Interviewer: The target is a bacterial putative death on curing protein: MTTPVWINEQDVLAIHERLIFLHGGASGIRDRNLLKSALARPLNFSVYDQQSDIFLLAATYTSGILQNHPFVDGNKRTGFVIGVLFLELNGYKFIANEEDSAQAIISLAEGSLDELGFRLFIEHNSIAT

The starting antibody Fv, numbered sequentially along its heavy (HC) and light (LC) chains, is: VH: QVQLQESGPGLVKPSETLSLTCTVSGFTMNGNEWHWVRQAPGKGLEWLGVITGKARPTYNTPFTSRLTISVDTSKNQFSLKLSSVTAADTAVYYCARFGIAGDSHWGQGTLVTVSS VL: EIVLTQSPDFQSVTPKEKVTITCRASQSVLLFLHWYQQKPDQSPKLLIKHIRFLASGIPSRFSGSGSGTDFTLTINSLEAEDAATYYCQQSKTLRHTFGQGTKLEIK

Backbone model:
């Protein structure tokens, strides 16, 4: 695996602001340390997990934000968009429709779909570019 | 099919208010960002501002005192008003949708001339 | 505000040649960099979205590349119909910005 193009905290804050603007909700960070922790996780996986790939790292971005809940509002949407953004920065195009994506995100947030299952959803709905 | 169409007067007197409406079909106003962009003759594209279907506007800094963007979701329209116009405001005005996926849809543009 | 600076402002080019236009952003725009073509008296037309993905109906002679702050639009074999003004645009922030434009003319 070549070195990924990473998404940093400033990038996530800019995207979150856009998504709140577009969709509504309260702005702001609930816990900045939980945001930092969520964003460190894909980096740690790339170093310590020899089975990591772009799909897993994308899934880790999404699940980390969903689980850590670092924002006042928009955690599900931000987590999803950041994961897809990472995927598309790193050589893939995400092609799932909106309904399937929403269902996968809800399932991940509720725990009925785990991170590896979400990785498979991403891989199934991605094409190399 | 998504279509955006600008309408409004093509001639406005100096010091008066320029007023345009964009009619949208093929999208609902909610869940989308609705933008105004203008282009003076022979010049580049200038972003003016954006509004959502929930009537949350943001304006380009030089225009904050003169520009109002509004939305009417029941009519699938959004509008631009630019007050205190001068000859420098003569331009083709475009309404546009810029999607998160990078897709875009533009109106055909309407020339507004500021002249006595 | 994210400023986009294109280079060159103007280029006179010969058909069949390779043409390169650059766009530099004042800060990272991630993948939110898009390219437009505009011919006289027409609306801008989306060529490339998210750095490198061709918009529907765009010929494969157009390509995009780059990352972060430095981006390139390439026309691999220029055709006469490609004479136009080209703009980059960023959509990362609420305030979208455009590059100043690059005008291509045929020699």
């Amino acid at each position: 695996m070549t070195t990924p193009v990473w998404i940093n905290e400033q990038d996530v804050l800019a995207i979150h602001e856009r998504l709140i603007f577009l969709h509504g909700g309260a702005s702001g960070i609930r816990d900045r340390n939980l945001l930092k922790s969520a964003l460190a996780r894909p980096l740690n996986f790339s170093v310590y997990d020899q089975q990591s790939d772009i799909f897993l790292l994308a899934a880790t971005y999404t699940s980390g934000i969903l689980q850590n809940h670092p924002f006042v509002d928009g955690n599900k949407r931000t987590g999803f968009v950041i994961g897809v953004l990472f995927l598309e920065l790193n050589g893939y195009k995400f092609i799932a429709n909106e309904e399937d994506s929403a269902q996968a995100i809800i399932s991940l947030a509720e725990g009925s779909l785990d991170e590896l299952g979400f990785r498979l959803f991403i891989e199934h709905n991605s094409i190399a570019t | 099919q998504v279509q955006l169409q600008e309408s409004g007067p093509g001639l406005v007197k100096p010091s008066e208010t320029l007023s345009l409406t964009c009619t949208v079909s093929g999208f609902t106003m909610n869940g989308n960002e609705w933008h105004w962009v203008r282009q003076a003759p022979g010049k580049g594209l200038e972003w003016l501002g954006v509004i959502t279907g929930k009537a949350r506007p943001t304006y380009n800094t030089p225009f904050t005192s003169r520009l109002t963007i509004s939305v009417d979701t029941s009519k699938n329209q959004f509008s631009l008003k630019l007050s205190s116009v001068t000859a420098a405001d003569t331009a083709v005005y475009y309404c546009a949708r810029f999607g998160i996926a990078g897709d875009s849809h533009w109106g055909q543009g309407t020339l507004v001339t500021v002249s006595s | 505000e994210i400023v986009l600076t294109q280079s060159p402002d103007f280029q006179s080019v010969t058909p069949k040649e390779k043409v390169t236009i650059t766009c530099r952003a004042s800060q990272s725009v991630l993948l939110f960099l898009h390219w437009y073509q505009q011919k006289p008296d027409q609306s801008p037309k989306l060529l490339i979205k998210h750095i490198r993905f061709l918009a529907s109906g765009i010929p494969s002679r157009f390509s995009g590349s780059g990352s972060g702050t430095d981006f390139t639009l390439t026309i691999n074999s220029l055709e006469a119909e490609d004479a136009a003004t080209y703009y980059c645009q960023q959509s990362k922030t609420l305030r979208h910005t455009f590059g100043q434009g690059t005008k291509l003319e045929i020699k």

Designer: Every structure and binding outcome here is computed rather than measured.

Interviewer: Following LC L30V + LC H50A, how does binding compare with the start?

Designer: It is predicted to be comparable, so the start remains the baseline. LC V30 keeps target D11 but no longer reaches target L85. LC A50 grazes target L89, where histidine has no steady contact.

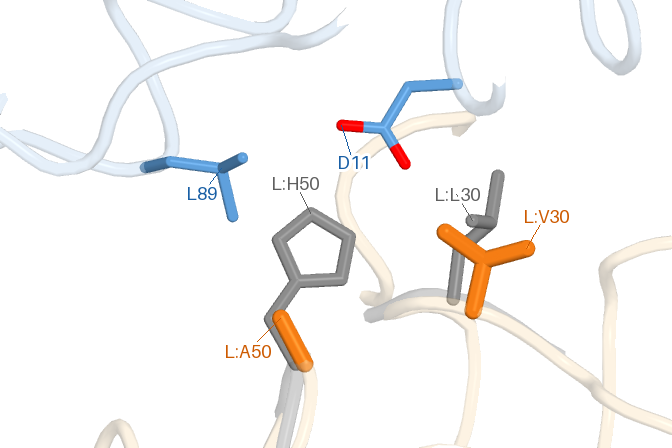
LC L30V + LC H50A near target D11 and L89, with old side chains gray, new ones orange and target residues blue. The close-ups each come from a single predicted structure, whose polar contacts are dashed; a bond that most other predictions lack is treated as absent in the text.

Interviewer: Does HC R56S weaken the interaction?

Designer: No, the predicted interaction is essentially unaffected, and the baseline stays. Serine gives up arginine's hydrogen bond to the target I20 backbone and most of its packing on target F21, so those contacts seem dispensable here.

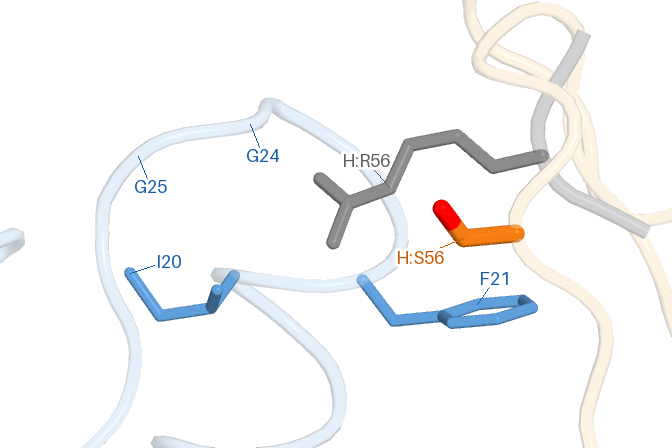
HC R56S near target I20, F21, G24 and G25.

Interviewer: Does HC R56N + LC K92S + LC L94I make a weaker binder?

Designer: No, a far stronger one in the prediction, and it becomes the baseline. HC N56 keeps target F21 but loses the backbone bond, LC S92 drops the salt bridge to target D11, and LC I94 narrows its packing to target F21. A backbone hydrogen bond to target R18 now comes from HC F98 instead of LC S91. These contacts don't readily explain the gain, and no single substitution can take credit.

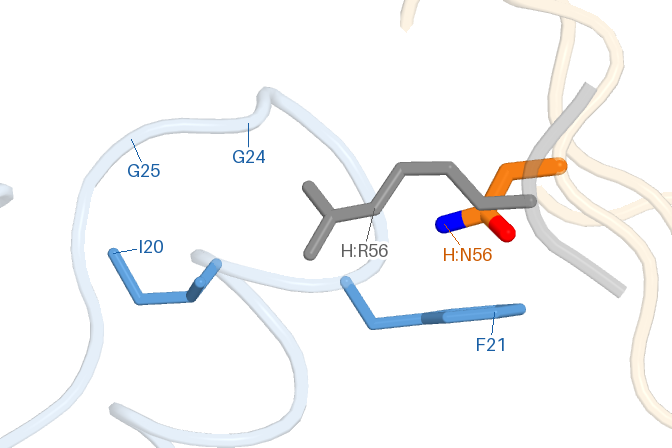
HC R56N near target I20, F21, G24 and G25.

Interviewer: How does LC F32Q compare in affinity?

Designer: It is predicted to fall far short of the baseline. The phenylalanine ring lies against target D11, A14 and I15, whereas glutamine only brushes the last. A flexible polar side chain probably covers this helical surface poorly.

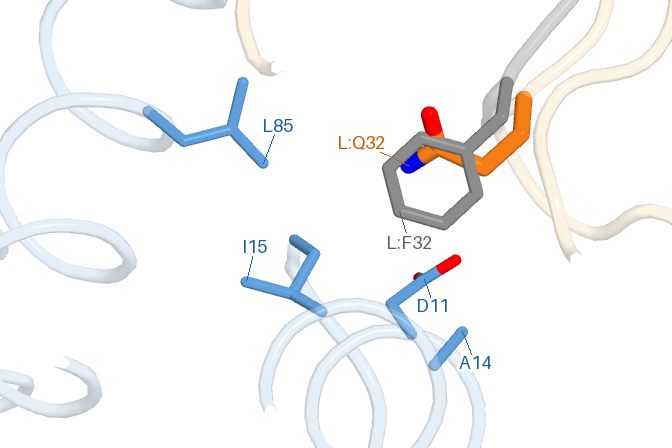
LC F32Q near target D11, A14, I15 and L85.

Interviewer: Does HC A101L reduce affinity?

Designer: No, it raises predicted affinity and is carried forward. Alanine just reaches target E88, while leucine rests on target V84 and L85, and neighboring HC I100 gains target I15. The longer side chain likely buries more of this hydrophobic patch.

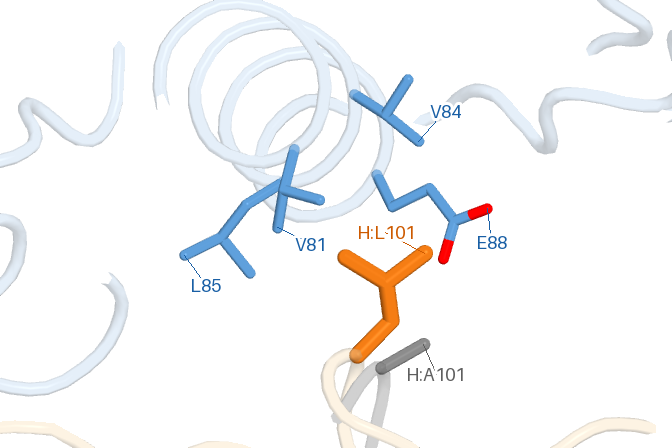
HC A101L near target V81, V84, L85 and E88.

Interviewer: Is HC G31Y + HC F98W + LC F32N an improvement?

Designer: No, it is a large predicted step backward. HC Y31 gains packing on target H23, but HC W98 loses the backbone bond to target R18, and LC N32 has no stable contact. Losing the LC F32 ring may again matter, though it isn't isolated here.

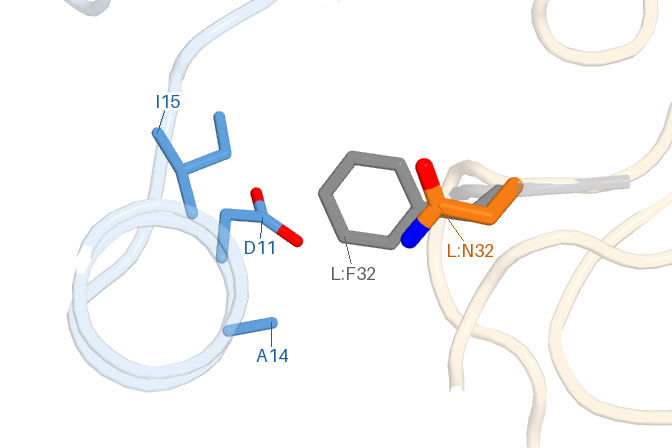
LC F32N near target D11, A14 and I15.

Interviewer: After HC G31K + HC N56R, how does binding compare?

Designer: The modelled binding is comparable, so neither is kept. HC K31 forms a salt bridge with target E98, and HC R56 hydrogen-bonds to the target F21 backbone. The cost of removing water from charged groups may offset these additions.

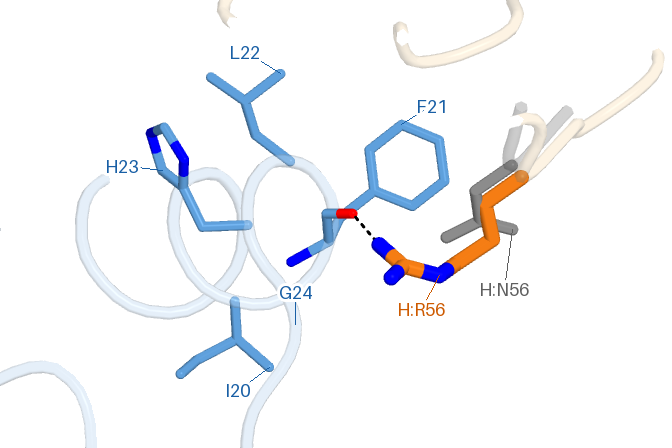
HC N56R near target I20 through G24.

Interviewer: Does HC N56R + HC S104A + LC L31I weaken the interaction?

Designer: No, the computed interaction hardly changes, and the baseline holds. HC R56 again bonds to the target F21 backbone. HC position 104 has no lasting contact either way, and LC I31 sits against target D11 as leucine does.

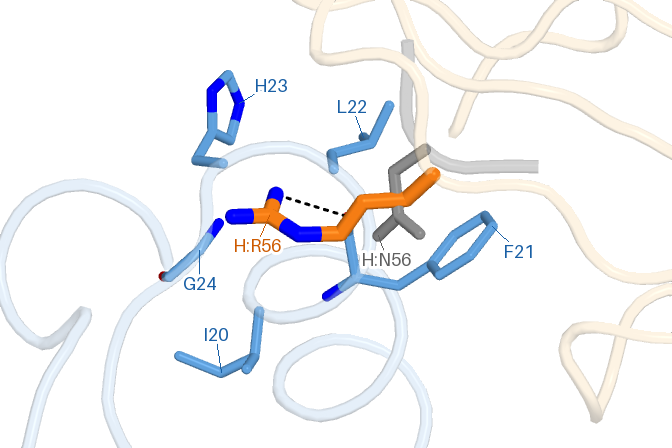
HC N56R beside target I20 through G24.

Interviewer: Does HC T52M + HC F98Y make a weaker binder?

Designer: Yes, far weaker by prediction. HC M52 contacts target F21 and L22 as threonine does, but HC E33 and HC V50 lose target F21, and HC K54 loses its bond to target H23. HC Y98 also forfeits the bond to target R18. Either larger side chain could be displacing its neighbors.

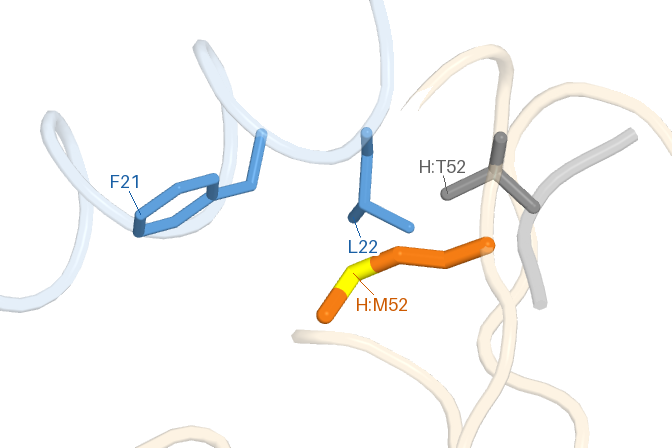
HC T52M near target F21 and L22.

Interviewer: How does HC N56R + LC L30G compare in affinity?

Designer: It is predicted to outperform the baseline and replaces it. HC R56 now bonds to the backbone of target I20, F21 and L22. LC G30 gives up packing on target Q10, but LC S28 gains hydrogen bonds to that residue and LC L31 gains one to target D11. LC K49 loses its salt bridge to target E88. Glycine may let the loop settle closer, since earlier designs with HC N56R show no gain, but it isn't tested alone.

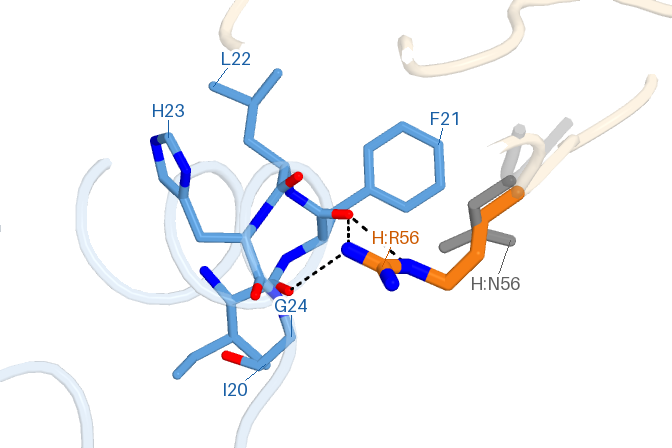
HC N56R alongside target I20 through G24.

Interviewer: Does HC I100Y + HC L101M + LC K49Y reduce affinity?

Designer: Yes, predicted affinity drops. HC Y100 keeps target R18 and V81 but loses target I15, while HC M101 retains leucine's contacts and adds target E88. LC Y49 makes no steady contact, and LC F32 loses target L85. The hydrophobic fit may be poorer.

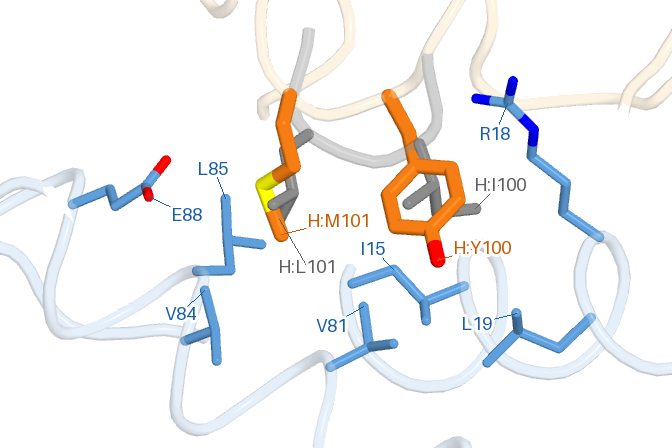
HC I100Y + HC L101M near target I15, R18, V81, V84, L85 and E88.

Interviewer: Is HC P57T + LC S92V an improvement?

Designer: No, it is predicted to be roughly equal and isn't kept. HC position 57 only skims target F21 either way, and LC V92 adds just a light touch on target Q10. Both positions look peripheral.

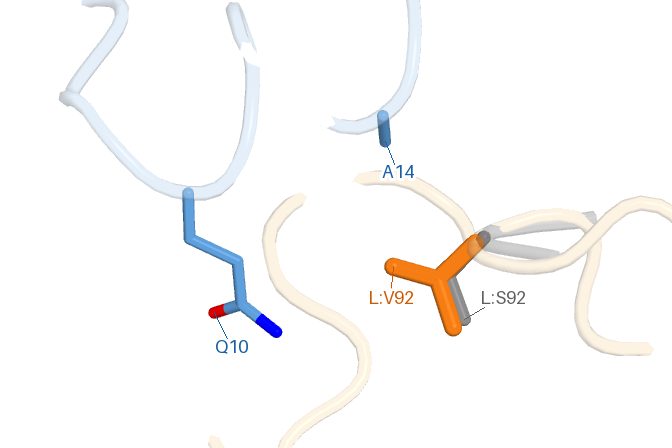
LC S92V near target Q10 and A14.

Interviewer: Following HC I100V + LC G30N + LC L31Y, how does binding compare?

Designer: It is expected to be far worse than the baseline. The shorter HC V100 loses target I15 and V81. LC N30 stays at the edge, and LC S28 loses its bonds to target Q10. LC Y31 gains target V5 and L89, apparently without compensating.

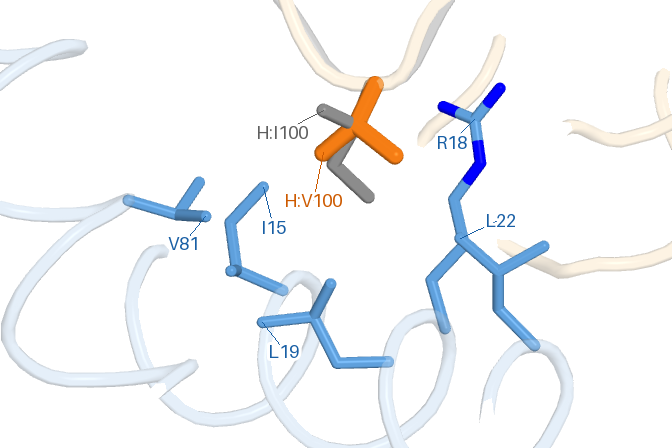
HC I100V near target I15, R18 and V81.

Interviewer: Does HC R56N + LC L31I + LC R52K weaken the interaction?

Designer: No, it is essentially unaffected in the model, and the baseline stands. HC N56 loses the backbone bonds but keeps target F21. LC I31 picks up target L85 as LC F32 releases it, and LC K52, like arginine, scarcely meets target V5.

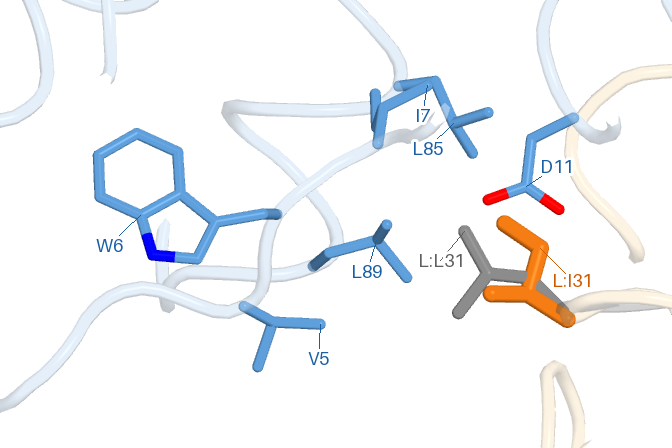
LC L31I near target V5, D11, L85 and L89.

Interviewer: Does HC A55G + HC P57T make a weaker binder?

Designer: No, predicted binding is about unchanged, and neither is kept. Neither position engages the target much. HC E33 and HC T58 lose packing on target F21, and HC K54 on target H23, at no evident cost.

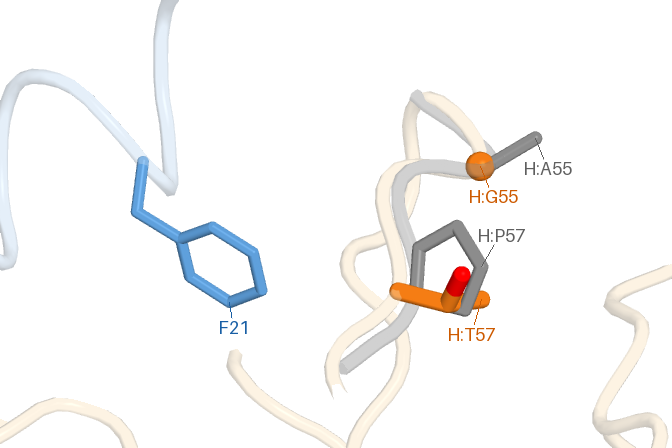
HC A55G + HC P57T near target F21.

Interviewer: How does HC T52I + HC I100V + LC F32Y compare in affinity?

Designer: It is predicted to fall far short. All three alter residues that pack against the target in the baseline, but the modelled complex is too uncertain to show new contacts or assign blame.

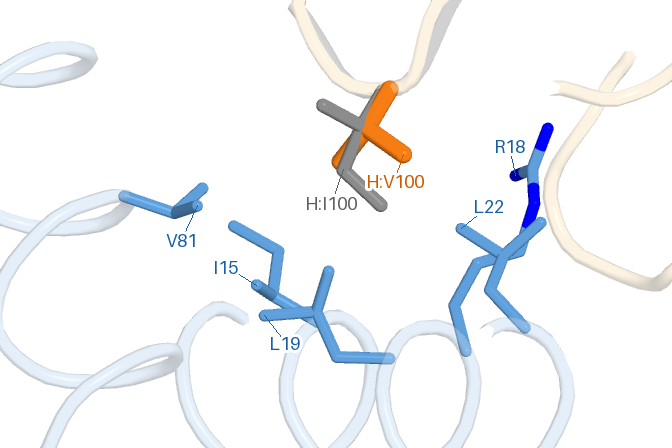
HC I100V with target I15, R18, L19, L22 and V81.

Interviewer: Does LC L31I alone reduce affinity?

Designer: No, it leaves predicted affinity about as is, and the baseline stays. Isoleucine preserves the packing and backbone bond with target D11. Contact with target L85 passes from LC F32 to LC I31, apparently an even trade.

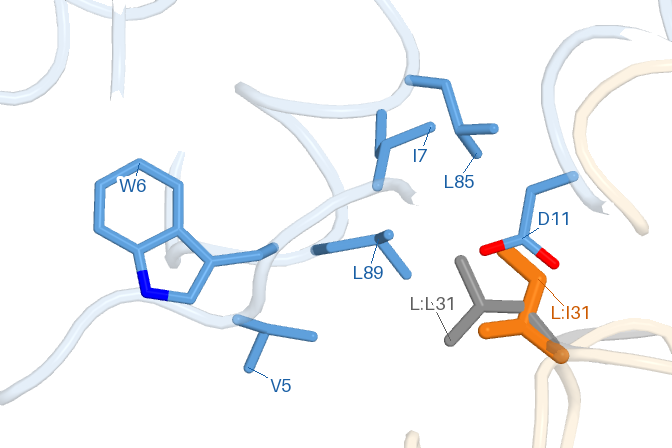
LC L31I beside target V5, D11, L85 and L89.

Interviewer: Which design is best overall?

Designer: The one carrying HC A101L + LC L30G + LC K92S + LC L94I, with HC R56 restored. It is predicted, in a confident pose, to bind far better than the start: VH: QVQLQESGPGLVKPSETLSLTCTVSGFTMNGNEWHWVRQAPGKGLEWLGVITGKARPTYNTPFTSRLTISVDTSKNQFSLKLSSVTAADTAVYYCARFGILGDSHWGQGTLVTVSS VL: EIVLTQSPDFQSVTPKEKVTITCRASQSVGLFLHWYQQKPDQSPKLLIKHIRFLASGIPSRFSGSGSGTDFTLTINSLEAEDAATYYCQQSSTIRHTFGQGTKLEIK

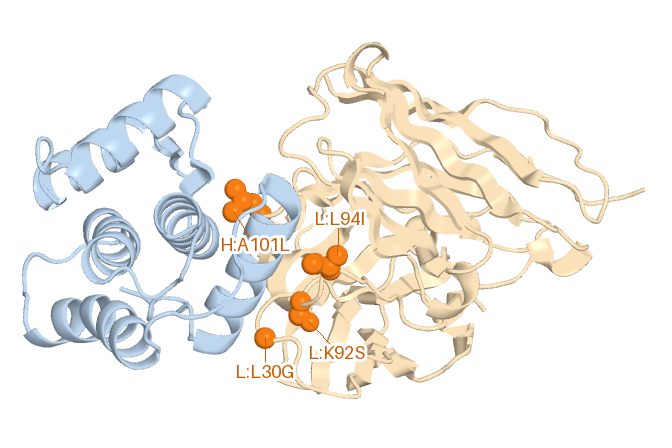
The final complex, with the target pale blue, the binder pale orange and side chains that differ from the start as orange spheres.

Interviewer: What does this target want from a binder?

Designer: The predictions favor hydrophobic cover over its helices, around target I15, V81, V84 and L85. The clearest evidence is for phenylalanine at LC 32 and leucine at HC 101. Combined substitutions also support isoleucine at HC 100 and LC 94, a small residue at LC 92, and glycine at LC 30, whose neighbors hydrogen-bond to target Q10 and D11.

Around target R18 and F21, the favored design keeps acidic HC E33, compact HC T52 and aromatic HC F98, while HC 56 tolerates several polar side chains. The predictions argue against polar replacements at LC 32 and, less directly, against enlarging HC 52 or HC 98 or resizing HC 100. Extra salt bridges or hydrogen bonds alone don't reliably improve predicted binding.